Q: The target is the Rho-binding antiterminator from Ignavibacteriota: MQNYSPINCSFYDQLENAIVIKEKVLFEYLNENQSMEKYEGILLDIYSRDKAEFVKLADGCSVRLDFIHKLNDIENIGSCKI

The starting binder is a nanobody, numbered sequentially along its chain: QVQLQESGGGLVQAGGSLRLSCAASAADISDLNFGWYRQAPGKERAAAAAAGRSGGTAAADSVKGRFTISRDNAKNTVYLQMNSLKPEDTAVYYCAAGRFSPTRNTYWGQGTQVTVSS

Folding the sequences together gives this model.
């Protein structure tokens, strides 16, 4: 598994906010085979595992945050500096 | 324990504006995620707006463009600016806050009534 790179803090906030308000989002990400996928629906939660963070989708899939390409019109660029 | 106290609710005519305040104590708000929730009569409590620790905000579709959540760290206070109010915005509004995942809303205020007359 590739090393996890923390995502931009502002993008992280957008993910958390979407979960809180139960917003139906258009979500683009790279799957485990490195193929681009699109999802339209709500995001359920963010959790940590093995020094990485994941978002749980309503379809049962989990996506590592640094594999996310886009949330609606917002691109996942940069990294979060703690 | 973090304590939250809402204020600024009341009766307002449709098309009017109100600003709700949520004063926090026992913690700096810079460490917290916030949300404004509302519960209309006979409905479940639902999130209207949310603000993350890093400044990202969002609003539910029903209030997008009309409600704005903000924070003032110097005053340890979170705000909800409500413009172009409609009778369907009538509800008890609650401020809620949480520390770090997975528990997003650990602390709740007592609520403030907003009534929008036609």
């Amino acid at each position: 598994m590739q090393n996890y790179s923390p995502i931009n803090c502002s993008f992280y906030d957008q993910l958390e906010n979407a979960i809180v308000i139960k917003e139906k989002v258009l979500f683009e990400y790279l799957n485990e085979n490195q193929s681009m996928e699109k999802y339209e629906g709500i995001l359920l939660d963010i959790y940590s595992r093995d020094k990485a963070e994941f978002v749980k989708l309503a379809d049962g899939c989990s996506v590592r945050l640094d594999f996310i390409h886009k949330l609606n019109d917002i691109e996942n660029i940069g990294s979060c500096k703690i | 324990q973090v304590q939250l106290q809402e204020s600024g609710g009341g009766l307002v005519q449709a098309g009017g504006s109100l600003r709700l305040s949520c004063a926090a104590s026992a913690a700096d708000i810079s460490d917290l995620n916030f949300g404004w929730y509302r519960q209309a009569p006979g409905k479940e409590r639902a999130a209207a707006a949310a603000a993350g620790r890093s400044g990202g905000t969002a609003a539910a579709d029903s209030v997008k463009g009309r409600f704005t959540i903000s924070r003032d760290n110097a005053k340890n206070t979170v705000y909800l600016q409500m413009n172009s109010l409609k009778p369907e915005d009538t509800a008890v509004y609650y401020c809620a806050a949480g520390r770090f995942s997975p528990t997003r809303n650990t602390y709740w205020g007592q609520g403030t009534q907003v009534t929008v007359s036609s």

Every structure and outcome here is computed, with binding judged from predicted interfaces rather than measured.

What does A58G do to the nanobody in the first round?

A: It scores below the starting design. A58, in CDR2, rests against N17 on a target helix, and with glycine there the complex has no reliable pose. Losing the methyl group probably removes useful packing and loosens the backbone.

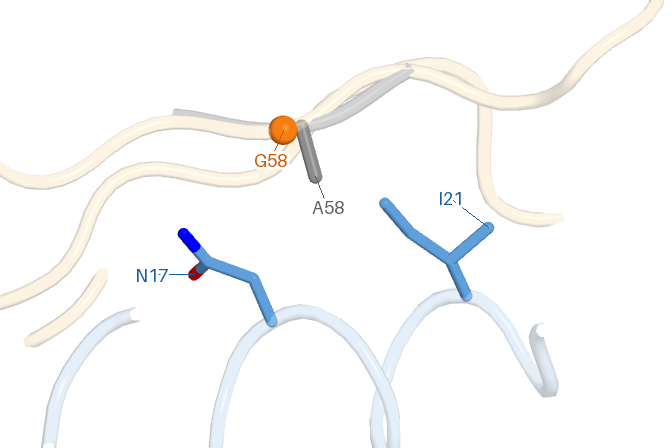
A58G beside target N17 and I21, with the old side chain gray, the new one orange and target residues blue. Throughout, dashed lines are the polar contacts of just the one model drawn; some don't hold up in repeat predictions, and the text doesn't count them.

Q: What about G52P together with A58S?

A: The pair comes out behind in the prediction. In CDR2, G52 grazes target D13 and N17, and A58 lies against N17; the variant cannot be placed with confidence. Proline restricts the backbone and serine makes a packing position polar, so either could be responsible.

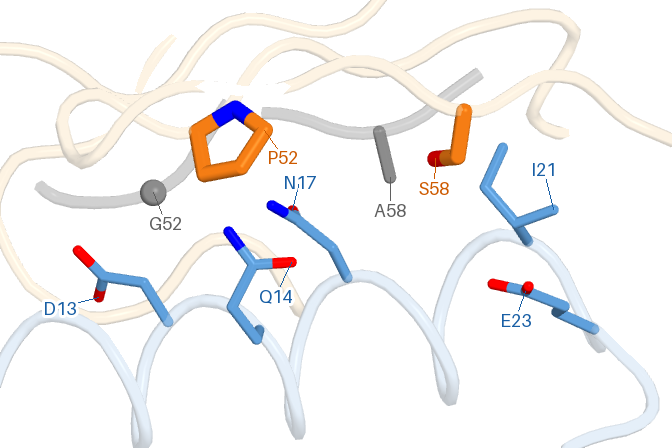
G52P and A58S with target D13, Q14, N17, I21 and E23.

Q: How do R53H and R104E fare?

A: They score far below the running best, still the starting design. R53 in CDR2 only brushes target D13, while R104 in CDR3 forms a salt bridge with target D45. No dependable pose remains. Setting glutamate opposite aspartate plausibly turns attraction into repulsion, though histidine may contribute too.

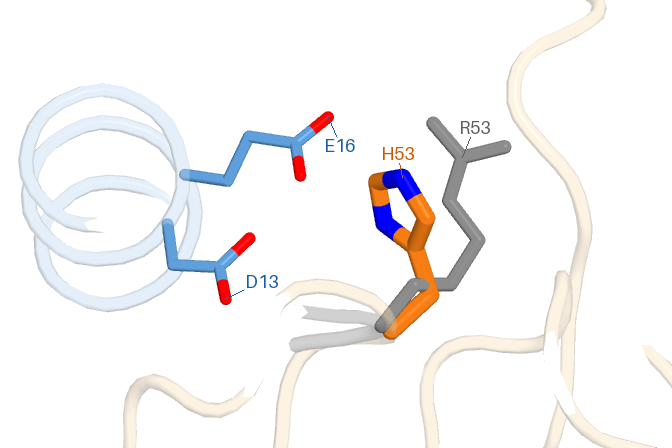
R53H near target D13 and E16, with the variant laid onto the earlier pose.

Q: And G52Y on its own?

A: That falls far behind in the prediction. Even glycine reaches the target's D13 and N17, and with tyrosine the binding mode becomes uncertain. The likely reason is that CDR2 lies too close to the helix to fit a large ring here.

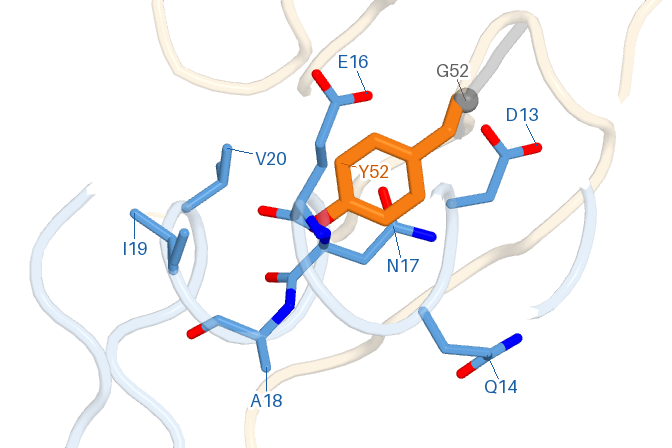
G52Y laid onto the earlier pose, with target D13, E16, N17 and their neighbours.

Q: What happens with D28N and S54G?

A: The variant scores below the running best. D28 in CDR1 has no lasting contact with the target, whereas S54 in CDR2 sits against target C9 and hydrogen-bonds to D13 through its backbone. The new pose is unreliable. Glycine may cost that packing and make the loop floppier, but its effect is not isolated.

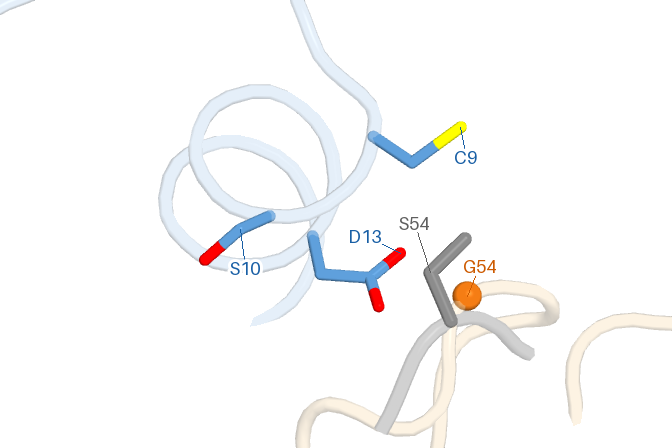
S54G beside target C9, S10 and D13.

Q: This round combines G52N and G56H. Where does it land?

A: Behind the running best in the prediction. G52 skims target D13 and N17, and the backbone of G56, also in CDR2, hydrogen-bonds to both. The variant finds no convincing placement. Adding two side chains to this close-fitting loop may crowd it or alter its shape.

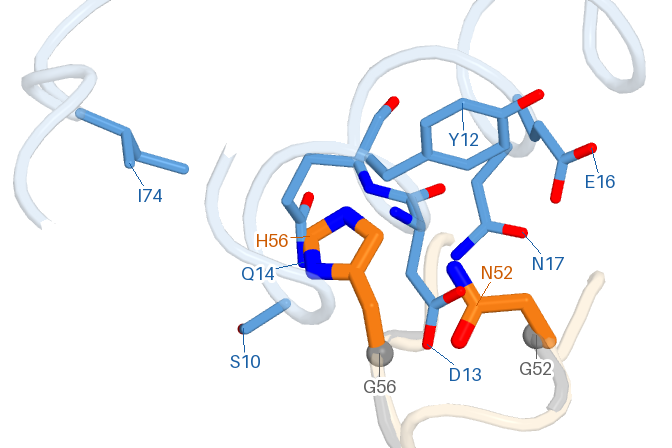
G52N and G56H laid onto the earlier pose, near target S10, D13, Q14 and N17.

Q: How about R53N with S54F?

A: This also scores below the running best. R53's light touch on target D13 and S54's contacts with C9 and D13 give way to an uncertain pose. Asparagine removes a positive charge near acidic target residues and phenylalanine adds considerable bulk, and either might hurt.

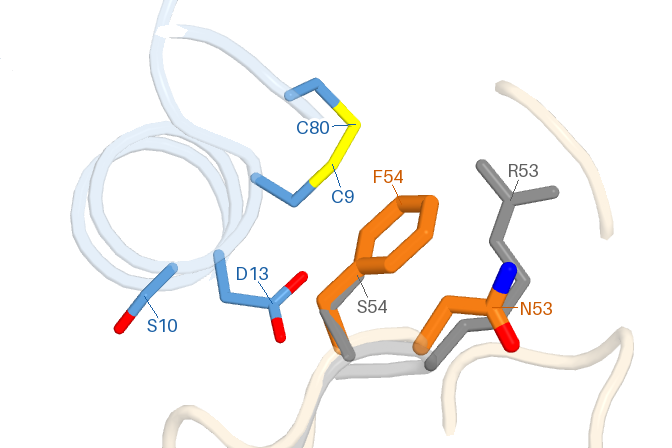
R53N and S54F with target C9, S10, D13 and C80.

Q: What comes of R53K and G98H?

A: They come out ahead in the prediction, and both are carried forward. Where arginine only brushed target D13, K53 makes a backbone hydrogen bond to it and a salt bridge with E16. In CDR3, H98 just reaches target V20, where glycine had no consistent contact.

Elsewhere, the binder's A50 now packs against target I21, and the backbones of its G52 and D61 hydrogen-bond to target N17 and E23, respectively. Lysine keeps the positive charge and seems to place it better, although the two changes cannot be credited separately.

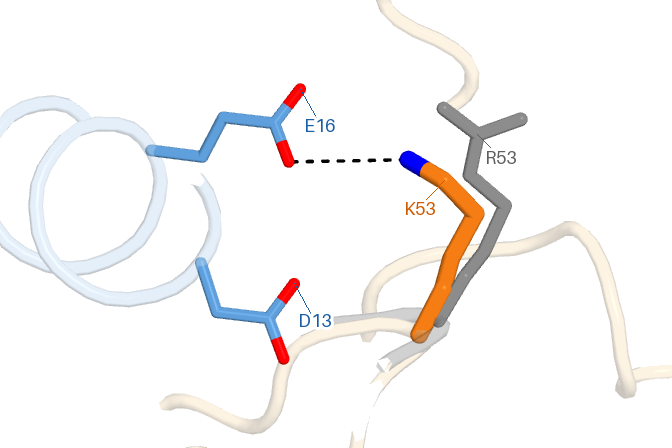
R53K with target D13 and E16.

Q: On that design, what do A51N and A58Y do?

A: They score far below the running best. In CDR2, A51 lightly touches target N17 and A58 packs against it, and the variant has no trustworthy pose. Tyrosine may be too large for its site, or asparagine may disturb how the loop is supported.

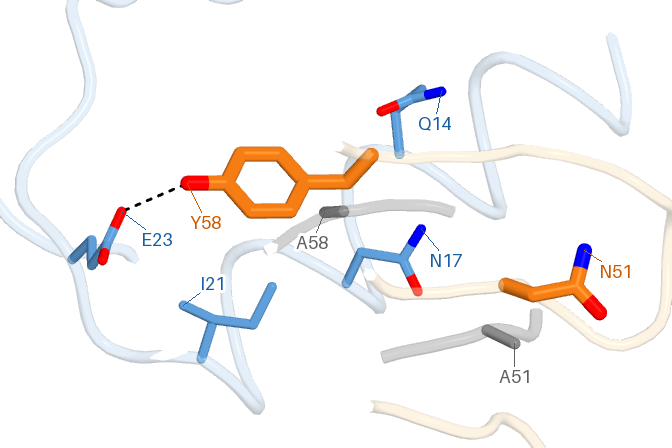
A51N and A58Y near target Q14, N17, I21 and E23.

Q: And G52Y paired with G56N?

A: The prediction puts this far behind. The backbone of G52 bonds to target N17 and that of G56 to D13 and N17, but the variant cannot be confidently positioned. G52Y already did badly alone, so tyrosine is the likelier cause, and the round says little about asparagine.

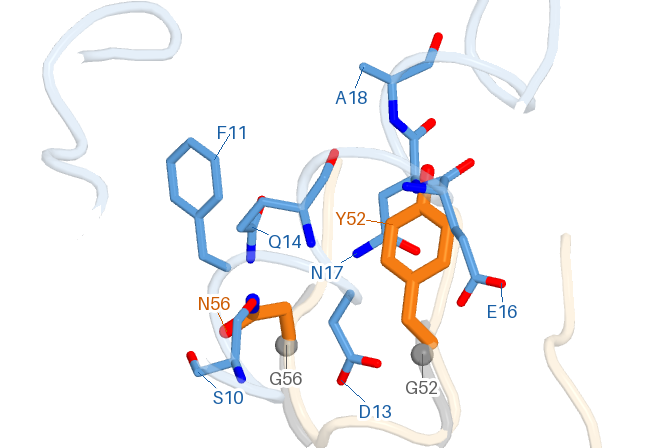
G52Y and G56N laid onto the earlier pose, near target S10, D13, Q14 and N17.

Q: What is the result of G55E and R104Y?

A: The design scores far below the running best. In CDR2, G55's backbone hydrogen bond to target D13 dwindles to a faint contact from E55. R104's salt bridge with target D45 likewise becomes a mere touch from tyrosine.

The binder's S54 gains a hydrogen bond to target D13, its S101 gains one to D45, and its P102 settles on I19. However, S54 leaves target C9 and D61 leaves E23. Adding an acid and removing a base probably both suit this acidic surface poorly.

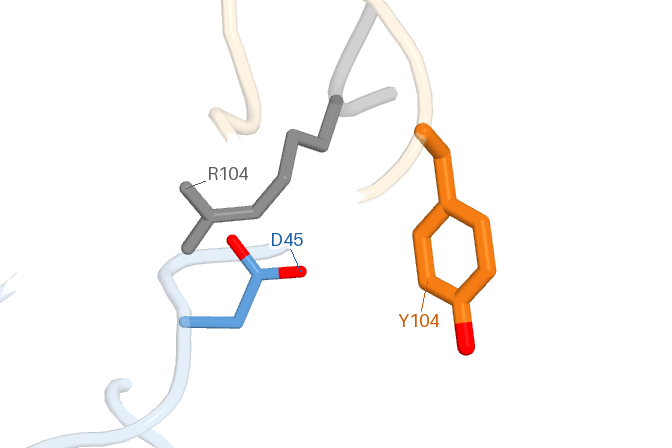
R104Y and target D45, with the old binder laid onto the new pose.

Q: How does the single change N33T do?

A: It scores above the running best and is kept. Both asparagine and threonine at this CDR1 position hydrogen-bond to target E16, so the contacts do not explain the gain. The shorter, branched threonine may hold that bond with less freedom of movement.

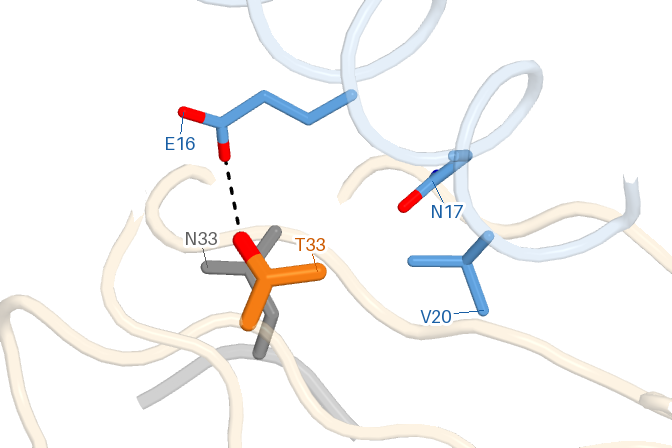
N33T with target E16, N17 and V20.

Q: What about G35D and S101D?

A: Together they come out far behind in the prediction. G35 in CDR1 grazes target V20, S101 in CDR3 grazes target S48, and the variant has no reliable pose. An aspartate beside hydrophobic valine would be costly to bury, and extra negative charge may repel nearby target acids.

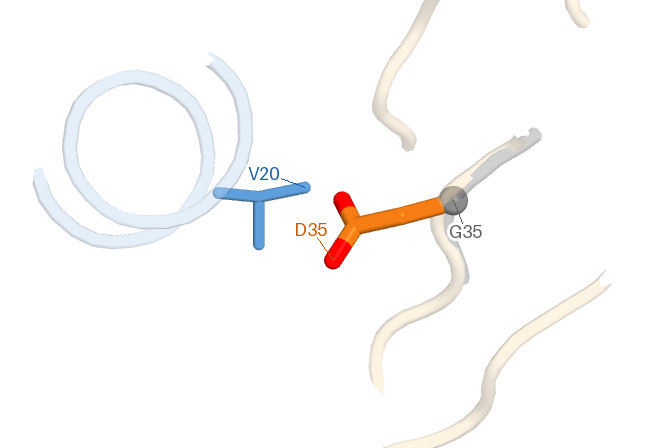
G35D near target V20, with the variant laid onto the earlier pose.

Q: Where do G56N and A58L leave the design?

A: Ahead in the prediction, so both join the running best. N56 keeps glycine's backbone bonds to target D13 and N17, while its side chain packs against and hydrogen-bonds to S10, D13 and Q14. L58 retains alanine's contact with target N17 and extends to I21.

An amide suits the polar part of the helix and leucine suits its hydrophobic end, but this round cannot tell which matters more.

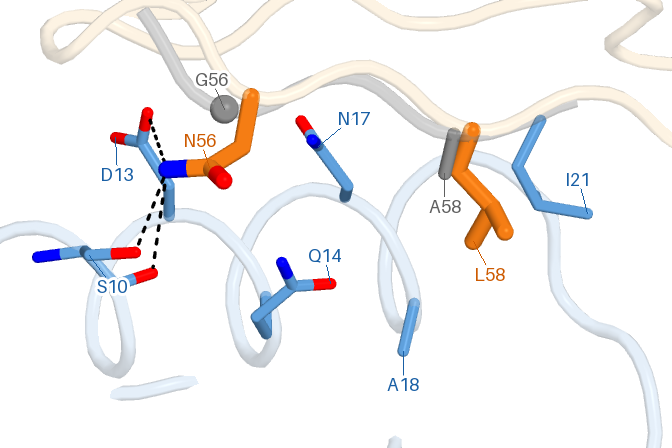
G56N and A58L with target S10, D13, Q14, N17, A18 and I21.

Q: How do H98Y and F100Q in CDR3 compare?

A: They score below the running best. H98 by now packs against target V20, and tyrosine does the same. F100 covers target E16, I19 and V20, whereas glutamine only skims E16. The lost hydrophobic packing is the likelier explanation, though neither change is tested alone.

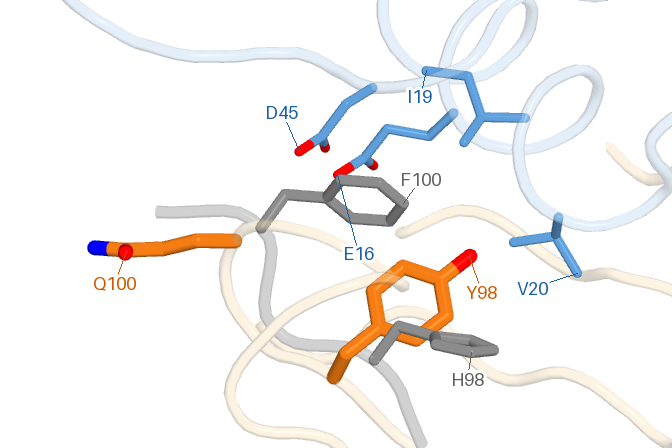
H98Y and F100Q with target E16, I19, V20 and D45.

Q: What do S101L and T106I bring?

A: The pair scores above the running best and is carried forward. S101 has no persistent contact in the running best, but leucine packs against I46, Y47, S48 and E53 on the target's strands. Position 106, also in CDR3, makes no steady contact with either side chain.

The binder's K53 also gains packing on target Y12, while its F100 gives up V20. Leucine's new foothold beside the helix probably drives the gain, although an indirect effect of isoleucine remains possible.

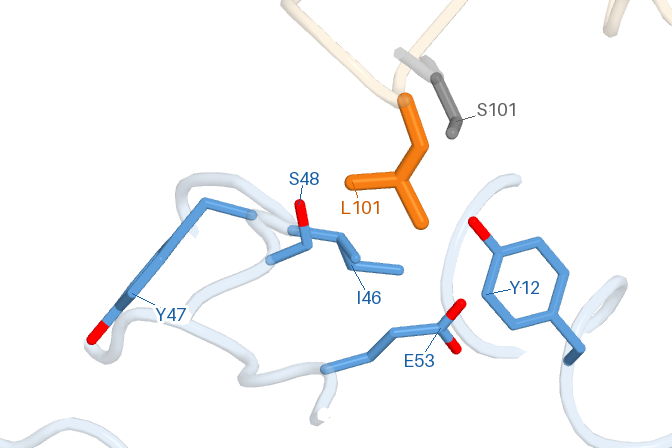
S101L with target Y12, I46, Y47, S48 and E53.

Q: And G52A with N56G?

A: That scores about level with the running best, which stays as it is. A52 keeps the backbone bond to target N17 and adds packing on D13. G56 keeps its backbone bonds to D13 and N17 but loses asparagine's side-chain contacts with S10, D13 and Q14. The binder's K53 also loses its packing on target Y12 and its backbone bond to D13.

Either alanine compensates, or asparagine's many contacts add less than they appear to.

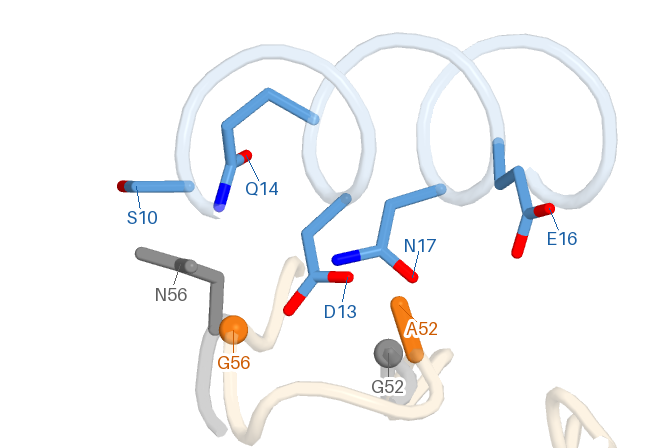
G52A and N56G with target S10, D13, Q14, E16 and N17.

Q: Which design is best overall?

A: The one carrying N33T, R53K, G56N, A58L, G98H, S101L and T106I. It scores far above the start, with a confidently predicted interface: QVQLQESGGGLVQAGGSLRLSCAASAADISDLTFGWYRQAPGKERAAAAAAGKSGNTLAADSVKGRFTISRDNAKNTVYLQMNSLKPEDTAVYYCAAHRFLPTRNIYWGQGTQVTVSS

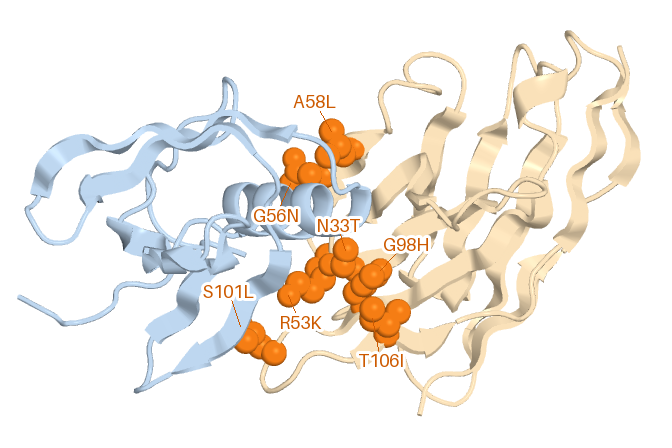
The final complex, with the target pale blue, the binder pale orange and side chains that differ from the start as orange spheres.

Q: What does this target want from a binder?

A: The predictions favor a CDR2 that fits closely along the target's helix, with the backbone of binder residues 52 to 56 hydrogen-bonding to target D13 and N17. Position 52 does best small, as glycine or perhaps alanine. The favored designs keep S54 against target C9 and glycine at 55, while 56 can be asparagine or glycine.

The target's acids are best met by positive charges and hydrogen-bond donors: binder K53 and T33 at E16, and binder R104 at D45. The hydrophobic end of the helix, I19 to I21, is covered by the binder's Y37, A47, A50, L58, H98 and F100, with L101 reaching the neighbouring strands.

The predictions argue against tyrosine at binder position 52 and glycine at 58. On the weaker evidence of paired changes, they also disfavor large rings at 54, 56 or 58, a polar replacement for F100, the loss of R104, and new acidic side chains facing the target.